The surface that the binder came to cover on this target, a response regulator from Sphingobacteriaceae, was formed by helices and their adjoining loops. It included a cluster of acidic side chains, a nonpolar patch of methionine, leucine and phenylalanine, and several lysines. The binder was an 83-residue minibinder.

Target sequence: MTTMYNPLILIAEDDPDDALMLKDAFSEINQPTVTFLNNGKLLIEHIQQLLLTNKLPNLIVIDLNMPVLDGRGVIKELQKNTETKNIPLVVLSTTKSKEDIDSVMALGASEFFTKPASFSDLVGITNTIATKWLNT

Starting binder sequence: SIKLLSEAEGRRLVARPRRYLKNYHEASAAHYEFKMLQYEARDDGDKAAADEYELTAHYLRKLVDIYDAEDRARGGGRDRDRN

The two are predicted to dock like this:
């Protein structure tokens, strides 16, 4: 499946327990080098710094409910800039609402996953994300 | 392997955590499952269940931290997803 590749993965998640859970799930699929940002504003600022050095993330994973700048705000900001609008952006959220999912996809998200009930299913989701979006 | 647990099972786990959860991996998996139970109960409007799941998850997070510290002390920088 994946050749050993060190992609740049940015995750915006404000809850430290949820961040730890995602870090552990990505480690299970041998993607231990994930950069966590505590909210959408910090994520946008980090991407802006990467652009100054001609770098871009290979994948962005975001939660919808974050302080300062939420997940919808992040999608809107990244869609405004031709340098960032094509970066794969996956939403991972507790919502099961089809209306919310559809609206997020319409904003420009690449994919949406509802946070699953078990850790093993979360690992499965991270594997799916890596397969689809990280040179697999 | 760790399964989804009820309120009563959560109380049993936190009373004797090392008896049922032997390492970082098991504690981490249980912590995740009780966080998801908390979110689901909150979404269902079952505040009593949500509060109890939150308390269980809180104690399981402390157990995760304990196993992490023990693994780091044993391995001298050992990766915590090793068995």
């Amino acid at each position: 499946m994946t050749t050993m590749y060190n992609p740049l993965i940015l995750i915006a998640e404000d809850d430290p327990d949820d961040a730890l859970m995602l870090k552990d799930a990505f480690s299970e699929i041998n993607q231990p080098t994930v950069t966590f940002l505590n909210n959408g504003k910090l994520l946008i600022e980090h991407i802006q710094q990467l652009l100054l050095t001609n770098k871009l993330p290979n994948l962005i994973v975001i939660d919808l409910n974050m302080p300062v700048l939420d997940g919808r705000g992040v999608i809107k900001e990244l869609q405004k800039n031709t340098e960032t609008k094509n970066i794969p952006l996956v939403v991972l959220s507790t919502t099961k609402s089809k209306e919310d999912i559809d609206s997020v996809m319409a904003l420009g998200a690449s994919e949406f996953f509802t946070k699953p009930a078990s850790f093993s299913d979360l690992v499965g989701i991270t594997n799916t994300i890596a397969t689809k979006w990280l040179n697999t | 392997s760790i399964k989804l647990l009820s309120e009563a099972e959560g109380r049993r786990l936190v009373a004797r955590p090392r008896r049922y959860l032997k390492n970082y991996h098991e504690a981490s998996a249980a912590h995740y499952e009780f966080k998801m139970l908390q979110y689901e109960a909150r979404d269902d409007g079952d505040k009593a269940a949500a509060d109890e799941y939150e308390l269980t998850a809180h104690y399981l997070r402390k157990l995760v931290d304990i196993y992490d510290a023990e693994d780091r002390a044993r391995g001298g920088g050992r990766d915590r997803d090793r068995n």

All structures and outcomes described here were computed, and none was confirmed by experiment. Each design was made from the baseline, meaning the best design up to that point, and was compared with it. Swaps always refer to the binder. The first baseline was the starting sequence, which could not be placed reliably on the target.

## Design 1: Y39->F

The swap Y39->F removed the hydroxyl from a tyrosine in binder helix 2, whose contacts were unknown because the baseline had no settled position. The design was a poorer predicted binder and was dropped. Its placement was also uncertain, so the loss could not be traced to any particular partner of the hydroxyl.

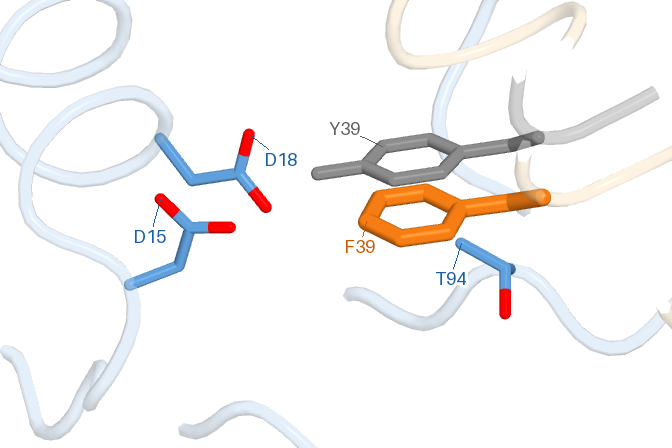
The Y39->F swap near target D15, D18 and T94, with the old side chain in gray, the new one in orange and target residues in blue. Only one of the repeated predictions is pictured each time, with dashes for its possible hydrogen bonds; a bond that most other predictions lack is treated as absent in the text.

## Design 2: K35->I

In helix 2, K35->I replaced a flexible, positively charged lysine, which had no assignable contacts, with a branched hydrocarbon. Computed binding went down, and the lysine stayed. No dependable arrangement of the two chains emerged. Giving up a positive charge may have been unfavorable against such an acidic surface, although that was an inference from chemistry alone.

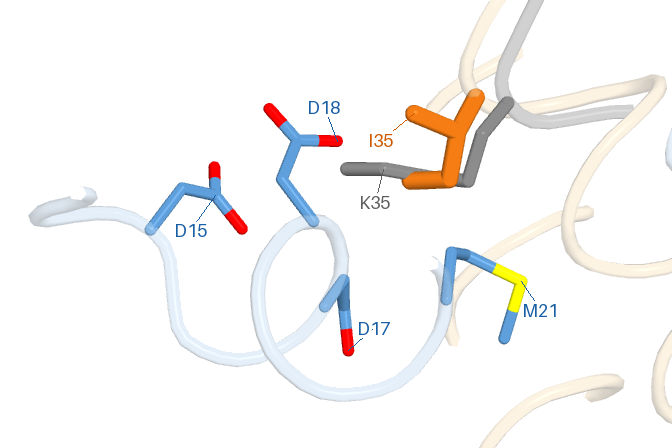
The K35->I swap with target D15, D17, D18 and M21.

## Design 3: E33->W

E33->W put a bulky aromatic ring in place of a helix 2 glutamate with no established partner on the target. The swap was predicted to diminish binding and was not kept. The complex remained too uncertain for contacts to explain the result.

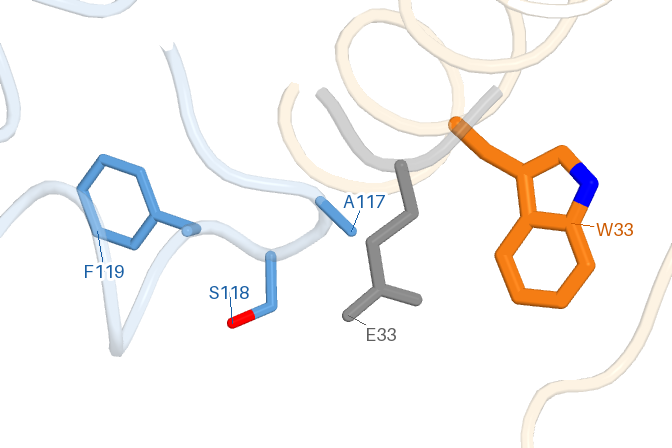
The E33->W swap beside target A117, S118 and F119.

## Design 4: E33->I

The same glutamate, still without known contacts, was exchanged for a smaller, aliphatic hydrophobe in E33->I. This gave a poorer predicted binder than the baseline, and E33 was retained. The binder again lacked a trustworthy placement. Because two differently shaped replacements had both lost ground, removal of the glutamate itself may have been the cost.

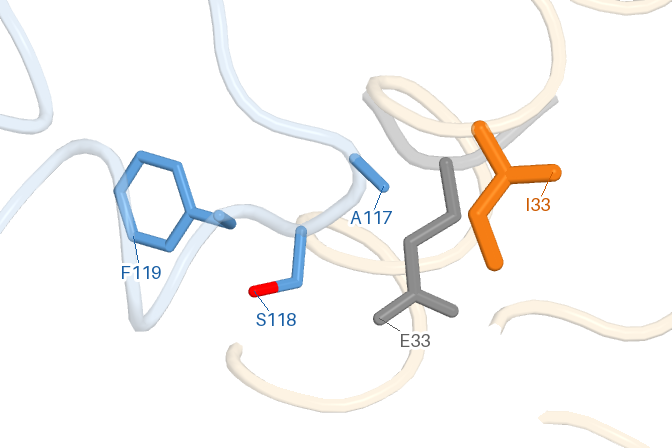
The E33->I swap beside target A117, S118 and F119.

## Design 5: R61->N

In binder helix 3, R61->N traded a long, positively charged arginine for a short, neutral amide. What the arginine touched could not be determined. Computed binding fell, leaving the starting sequence as the baseline. The asparagine had no reliable contacts either, though a loss of charge and reach toward the target's carboxylates was a plausible reason.

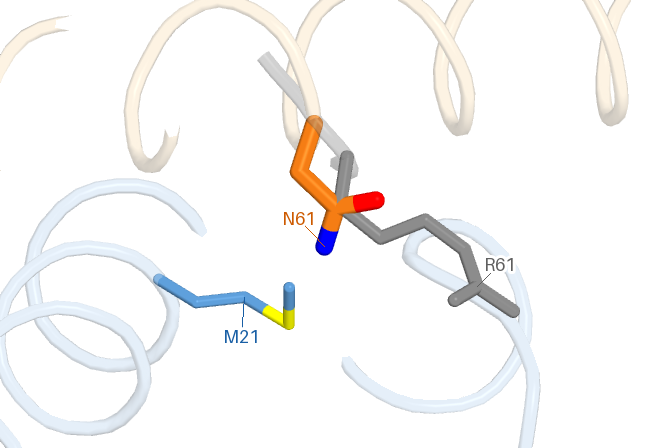
The R61->N swap with target M21, the old binder being laid onto the new pose.

## Design 6: H31->M

H31->M replaced a polar histidine ring in helix 2, whose partners were undefined, with a flexible, nonpolar methionine. The design was a far better predicted binder and became the baseline.

The binder now took up a well-defined position, with M31 resting against target D17 and M21. Methionine can bend to fit an uneven surface and is cheaper to remove from water than histidine. It probably supplied a nonpolar anchor that helped the rest of helix 2 settle onto the target.

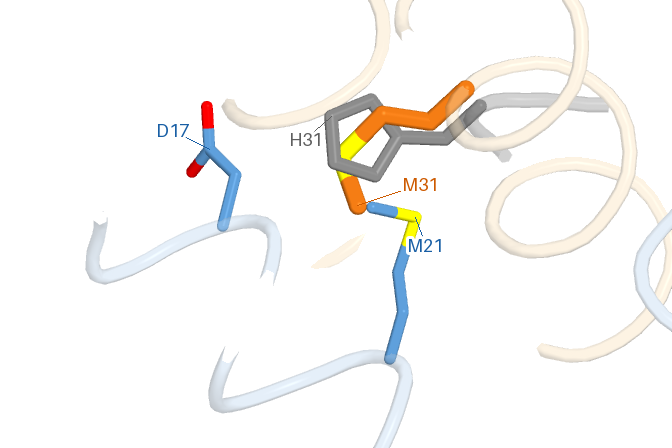
The H31->M swap with target D17 and M21.

## Design 7: S28->I

With M31 in place, S28->I enlarged the residue about one turn earlier in helix 2, where serine had only grazed target D24. Computed binding went up, and the swap was carried forward.

The isoleucine packed against target L20, M21 and F119. It likely helped by covering a hydrophobic patch that the small, polar serine had left open, extending the nonpolar contact made by binder M31.

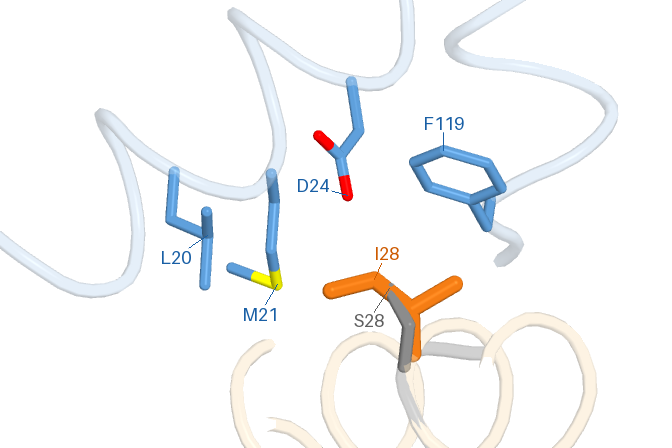
The S28->I swap among target L20, M21, D24 and F119.

## Design 8: I28->T

I28->T exchanged the isoleucine lying against target L20, M21 and F119 for a smaller branched residue bearing a hydroxyl. The change was predicted to diminish binding, so I28 remained.

Threonine still met target M21 and F119 but no longer reached L20, and binder K35 lost its packing against target M21. Either the smaller size or the polar group in a hydrophobic setting could have been responsible, and this design alone did not separate them.

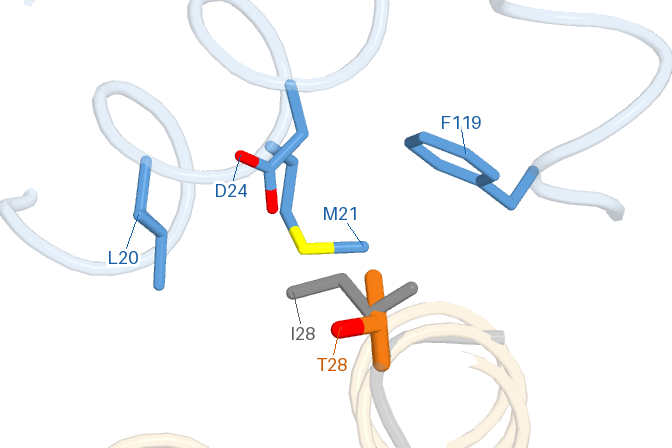
The I28->T swap among target L20, M21, D24 and F119.

## Design 9: Y32->F, K35->R and V64->F

This design combined Y32->F and K35->R in helix 2 with V64->F in helix 3. Binder Y32 had nestled among target M21, P116, A117, S118, F119 and L122, with a hydrogen bond to the backbone of P116. Binder K35 had formed salt bridges with target D15 and D17 while lying against M21, and binder V64 had just brushed target L20. Together the swaps made a poorer predicted binder, and none was kept.

F32 preserved the ring's packing but lost the hydrogen bond. R35 paired with target D15 and D18 and still touched M21, while F64 made fuller contact with target L20. Elsewhere, binder H25 gained a hydrogen bond to target E28, and binder Y24 lost its hydrogen bond and packing with target D24. The lost hydrogen bonds may have outweighed the gains, but no single swap could be blamed.

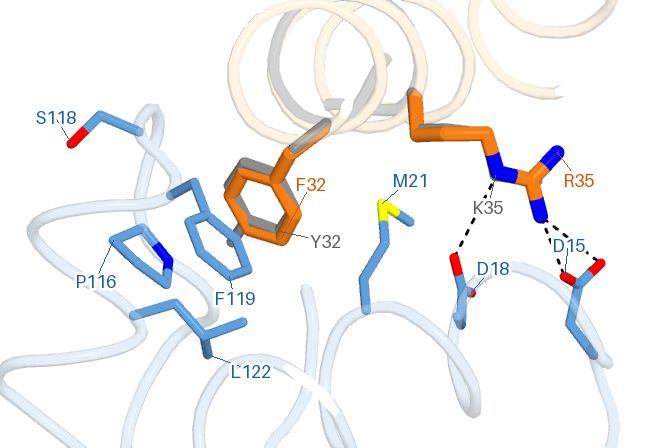
The Y32->F and K35->R swaps with target D15, D18, M21, P116, S118, F119 and L122.

## Design 10: Y32->H, E33->D and R61->P

Y32->H, E33->D and R61->P were made together. In the baseline, binder Y32 occupied its site between target M21 and the segment from P116 to L122, and binder E33 skimmed target A117. Binder R61 lay across target D17 and L20, forming a salt bridge with D17. Computed binding dropped sharply, and the design was discarded.

The binder could no longer be positioned with confidence. Histidine offered a smaller, more polar ring than tyrosine, aspartate favors helices less than glutamate, and proline both removed a positive charge and could have disrupted helix 3. Any or all of these may have contributed.

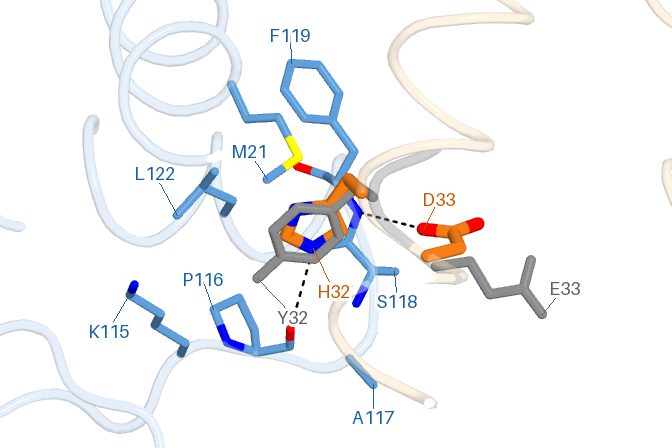
The Y32->H and E33->D swaps with target M21, K115 through F119, and L122.

## Design 11: E33->L

E33->L placed a leucine where the glutamate had made only glancing contact with target A117. The result was a far poorer predicted binder, and the baseline stood.

Leucine made the same marginal contact, while binder I28 lost its packing against target M21 and binder K35 lost its salt bridge with target D17. The added hydrophobic surface apparently found little to cover, and helix 2 may have shifted. These modest contact changes did not explain the size of the loss.

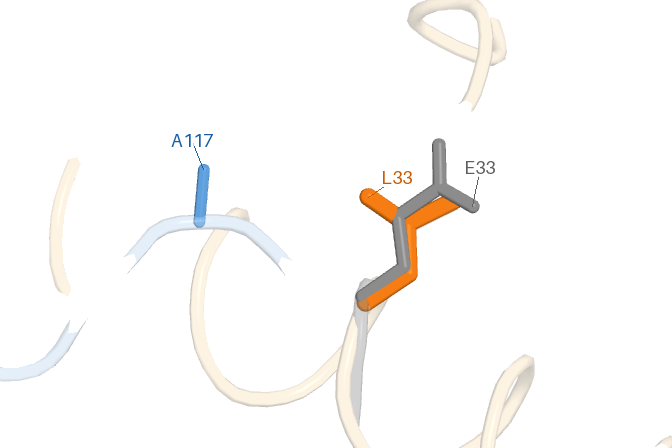
The E33->L swap next to target A117.

## Design 12: E33->M

E33->M introduced an unbranched nonpolar side chain at the same position, where glutamate lightly touched target A117. Computed binding went down, and the swap was set aside.

Methionine also did no more than graze A117, and the salt bridge from binder K35 to target D17 was again absent. Tryptophan, isoleucine, leucine and methionine had now each fared worse than glutamate. This suggested an indirect role for E33, perhaps in the binder's own structure or in keeping the edge of the interface polar.

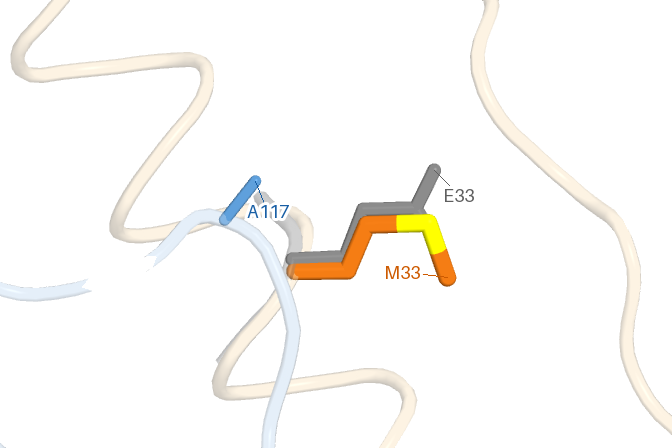
The E33->M swap next to target A117.

## Design 13: F34->T

F34->T replaced a helix 2 phenylalanine that had no persistent contact with the target. Computed binding was essentially unchanged, and the baseline was retained.

Threonine did not engage the target either, which probably explained why the position tolerated so different a side chain. Binder I28 lost its contact with target M21 at no evident cost, suggesting that this contact was dispensable.

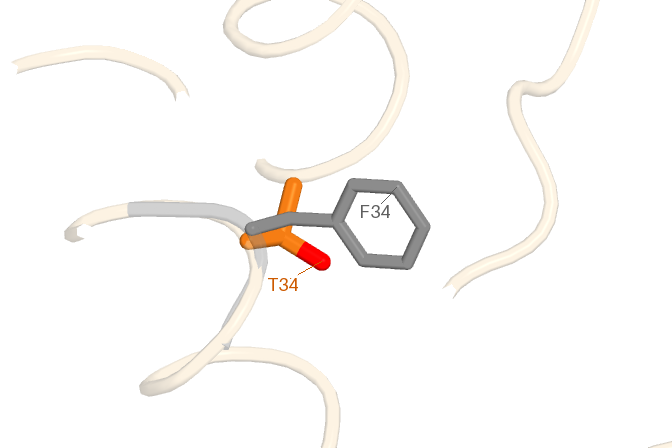
The F34->T swap, with no target residue near enough to be drawn.

## Design 14: E40->Q

Farther along helix 2, E40->Q neutralized a glutamate that lacked a regular partner on the target. The design was neither a better nor a poorer predicted binder and was not adopted.

The glutamine came just within reach of target K96. An amide can accept a hydrogen bond from lysine, but the contact here seemed too slight to matter.

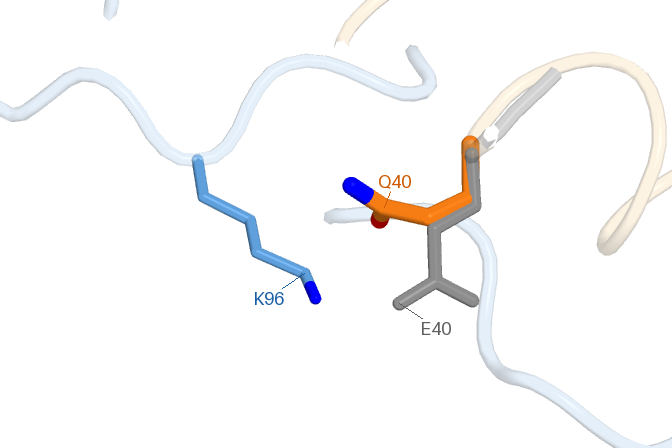
The E40->Q swap with target K96.

## Design 15: I28->V

I28->V shortened by one carbon the side chain that packed against target L20, M21 and F119. Computed binding held about level, and isoleucine stayed in the baseline.

Valine retained only the packing against target F119, while binder V64 gained contact with target L20 and may have compensated. Valine is close to threonine in size and shape, yet it was tolerated where threonine was not. Together with the gain over serine, this implied that nonpolar character mattered more than exact size at position 28.

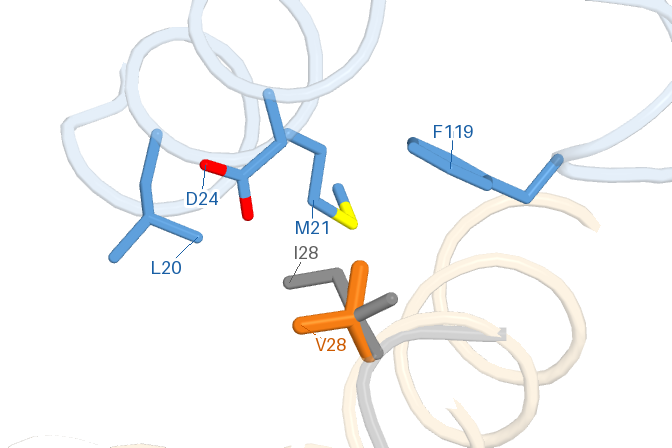
The I28->V swap among target L20, M21, D24 and F119.

## Design 16: M36->D

M36->D substituted a short, negatively charged aspartate for a helix 2 methionine that lay against target K115. The swap was predicted to diminish binding greatly and was rejected.

The aspartate touched target A117 instead and formed no salt bridge with K115. Methionine can pack along the hydrocarbon part of a lysine, whereas aspartate probably gave up that fit and brought an unpaired charge against the target loop. Its low helix propensity may have added to the penalty.

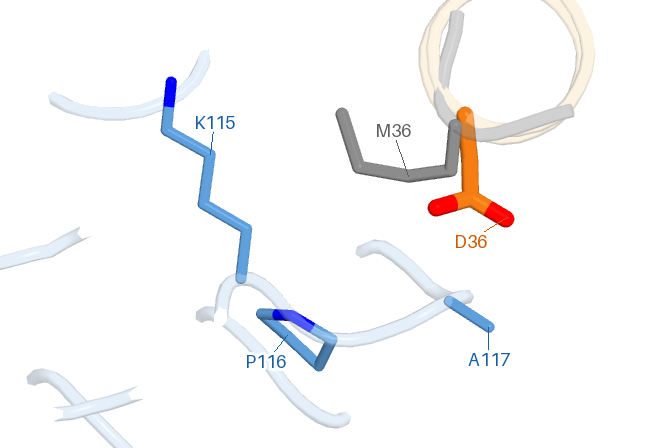
The M36->D swap beside target K115, P116 and A117.

## Design 17: Y24->R, F34->N and E40->Q

Three helix 2 swaps were combined: Y24->R, F34->N and E40->Q. Binder Y24 had packed against target D24 and hydrogen bonded to it, whereas binder F34 and E40 had no lasting contact with the target. The combination was predicted to boost binding, and all three swaps entered the baseline.

R24 formed a salt bridge with target D24, Q40 hydrogen bonded to target K96, and N34 stayed out of the interface. The gain came despite binder I28 losing contact with target M21 and binder K35 losing its salt bridge with target D17. Since E40->Q alone and a different polar swap at position 34 had made little difference, the new charge pair was the likeliest contributor. Y24->R was never made alone, however, so the benefit could only be assigned to the set.

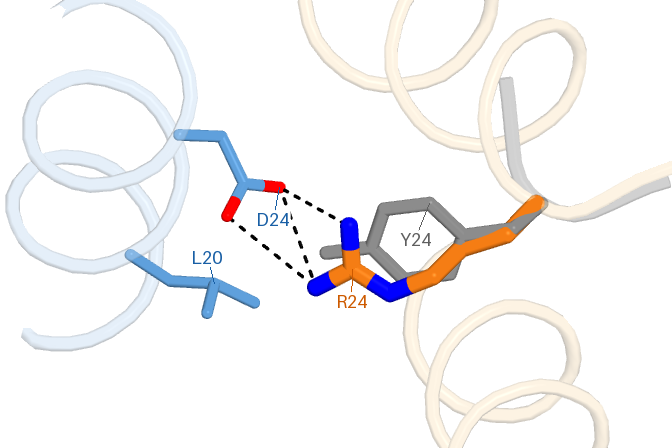
The Y24->R swap with target L20 and D24.

## Design 18: R16->E

R16->E reversed the charge of a binder loop residue that did not consistently touch the target. Computed binding stayed about the same, and R16 was kept. The glutamate also found no partner, so the position was probably too remote for its charge to matter.

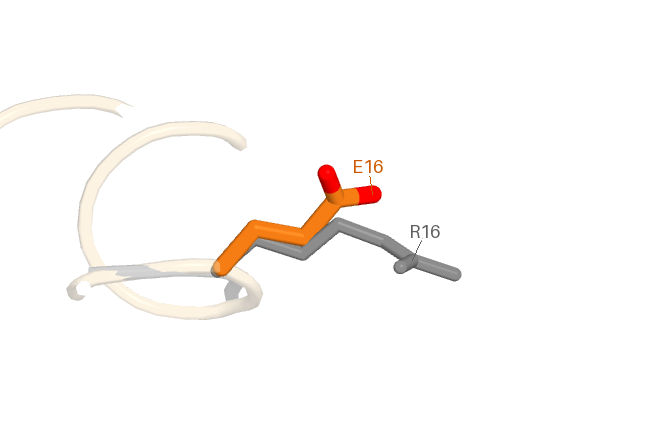
The R16->E swap, with no target residue within drawing distance.

## Design 19: R80->V

In the loop near the binder's C-terminus, R80->V replaced an arginine that had faint contact with target K23. The design was a comparable predicted binder and did not displace the baseline. Valine made no sustained contact with the target, and the arginine's passing approach to a like charge had apparently counted for little.

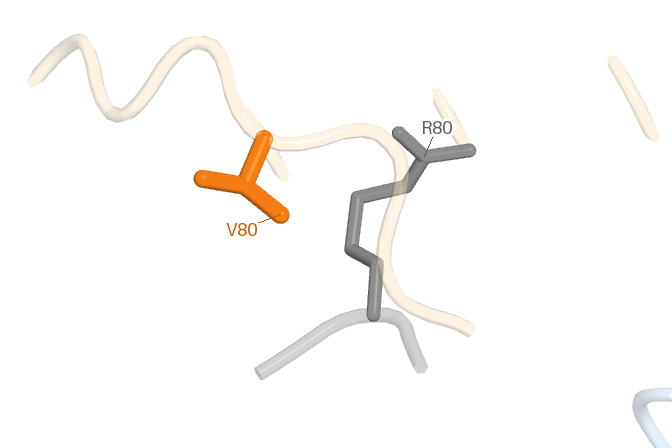
The R80->V swap, with the old binder laid onto the new pose and no target residue close enough to be drawn.

## The best design and what the target favored

The best design overall was design 17, which carried Y24->R, S28->I, H31->M, F34->N and E40->Q. It was a far better predicted binder than the starting sequence, and its interface was modelled with confidence.

Final binder sequence: SIKLLSEAEGRRLVARPRRYLKNRHEAIAAMYENKMLQYQARDDGDKAAADEYELTAHYLRKLVDIYDAEDRARGGGRDRDRN

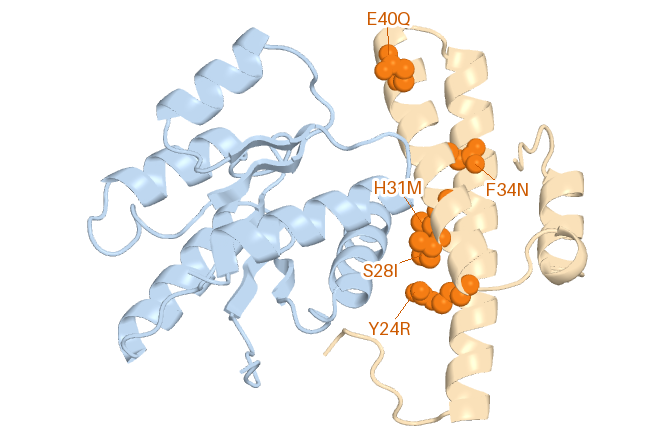
The whole final complex, with the target in pale blue, the binder in pale orange and the side chains that differ from the start as orange spheres.

The predictions favored a helix presenting a nonpolar center to the region around target M21 and F119. Methionine at binder position 31, against target D17 and M21, gave the largest gain. Position 28 was best served by isoleucine or valine against target F119, which binder H25 also touched. Binder Y32 combined broad ring packing with a hydrogen bond to the backbone of target P116, although it was only altered alongside other swaps. At position 36, methionine against target K115 and A117 was strongly preferred to aspartate.

Around this center, the favored design matched the target's charged groups. Binder R24, K35 and R61 formed salt bridges with target D24, D15 and D17, respectively, and the latter two also packed against target M21 and L20, a double role suited to long basic side chains. Binder Y39 hydrogen bonded to target D18 and lay against target T94, while binder Q40 hydrogen bonded to target K96. At the periphery, binder D81 touched target P32, and binder R82 sat near the like charge of target K23, but neither was varied.

The predictions argued against small polar residues at binder position 28, aspartate at 36 and hydrophobic replacements for E33, despite its scant contact with the target. Less certainly, because the evidence came from unplaced binders or combined swaps, they also disfavored replacing binder Y32, K35, Y39 or R61. The single swaps at positions 16, 34 and 80, which lay outside the interface or at its fringe, left computed binding about where it was.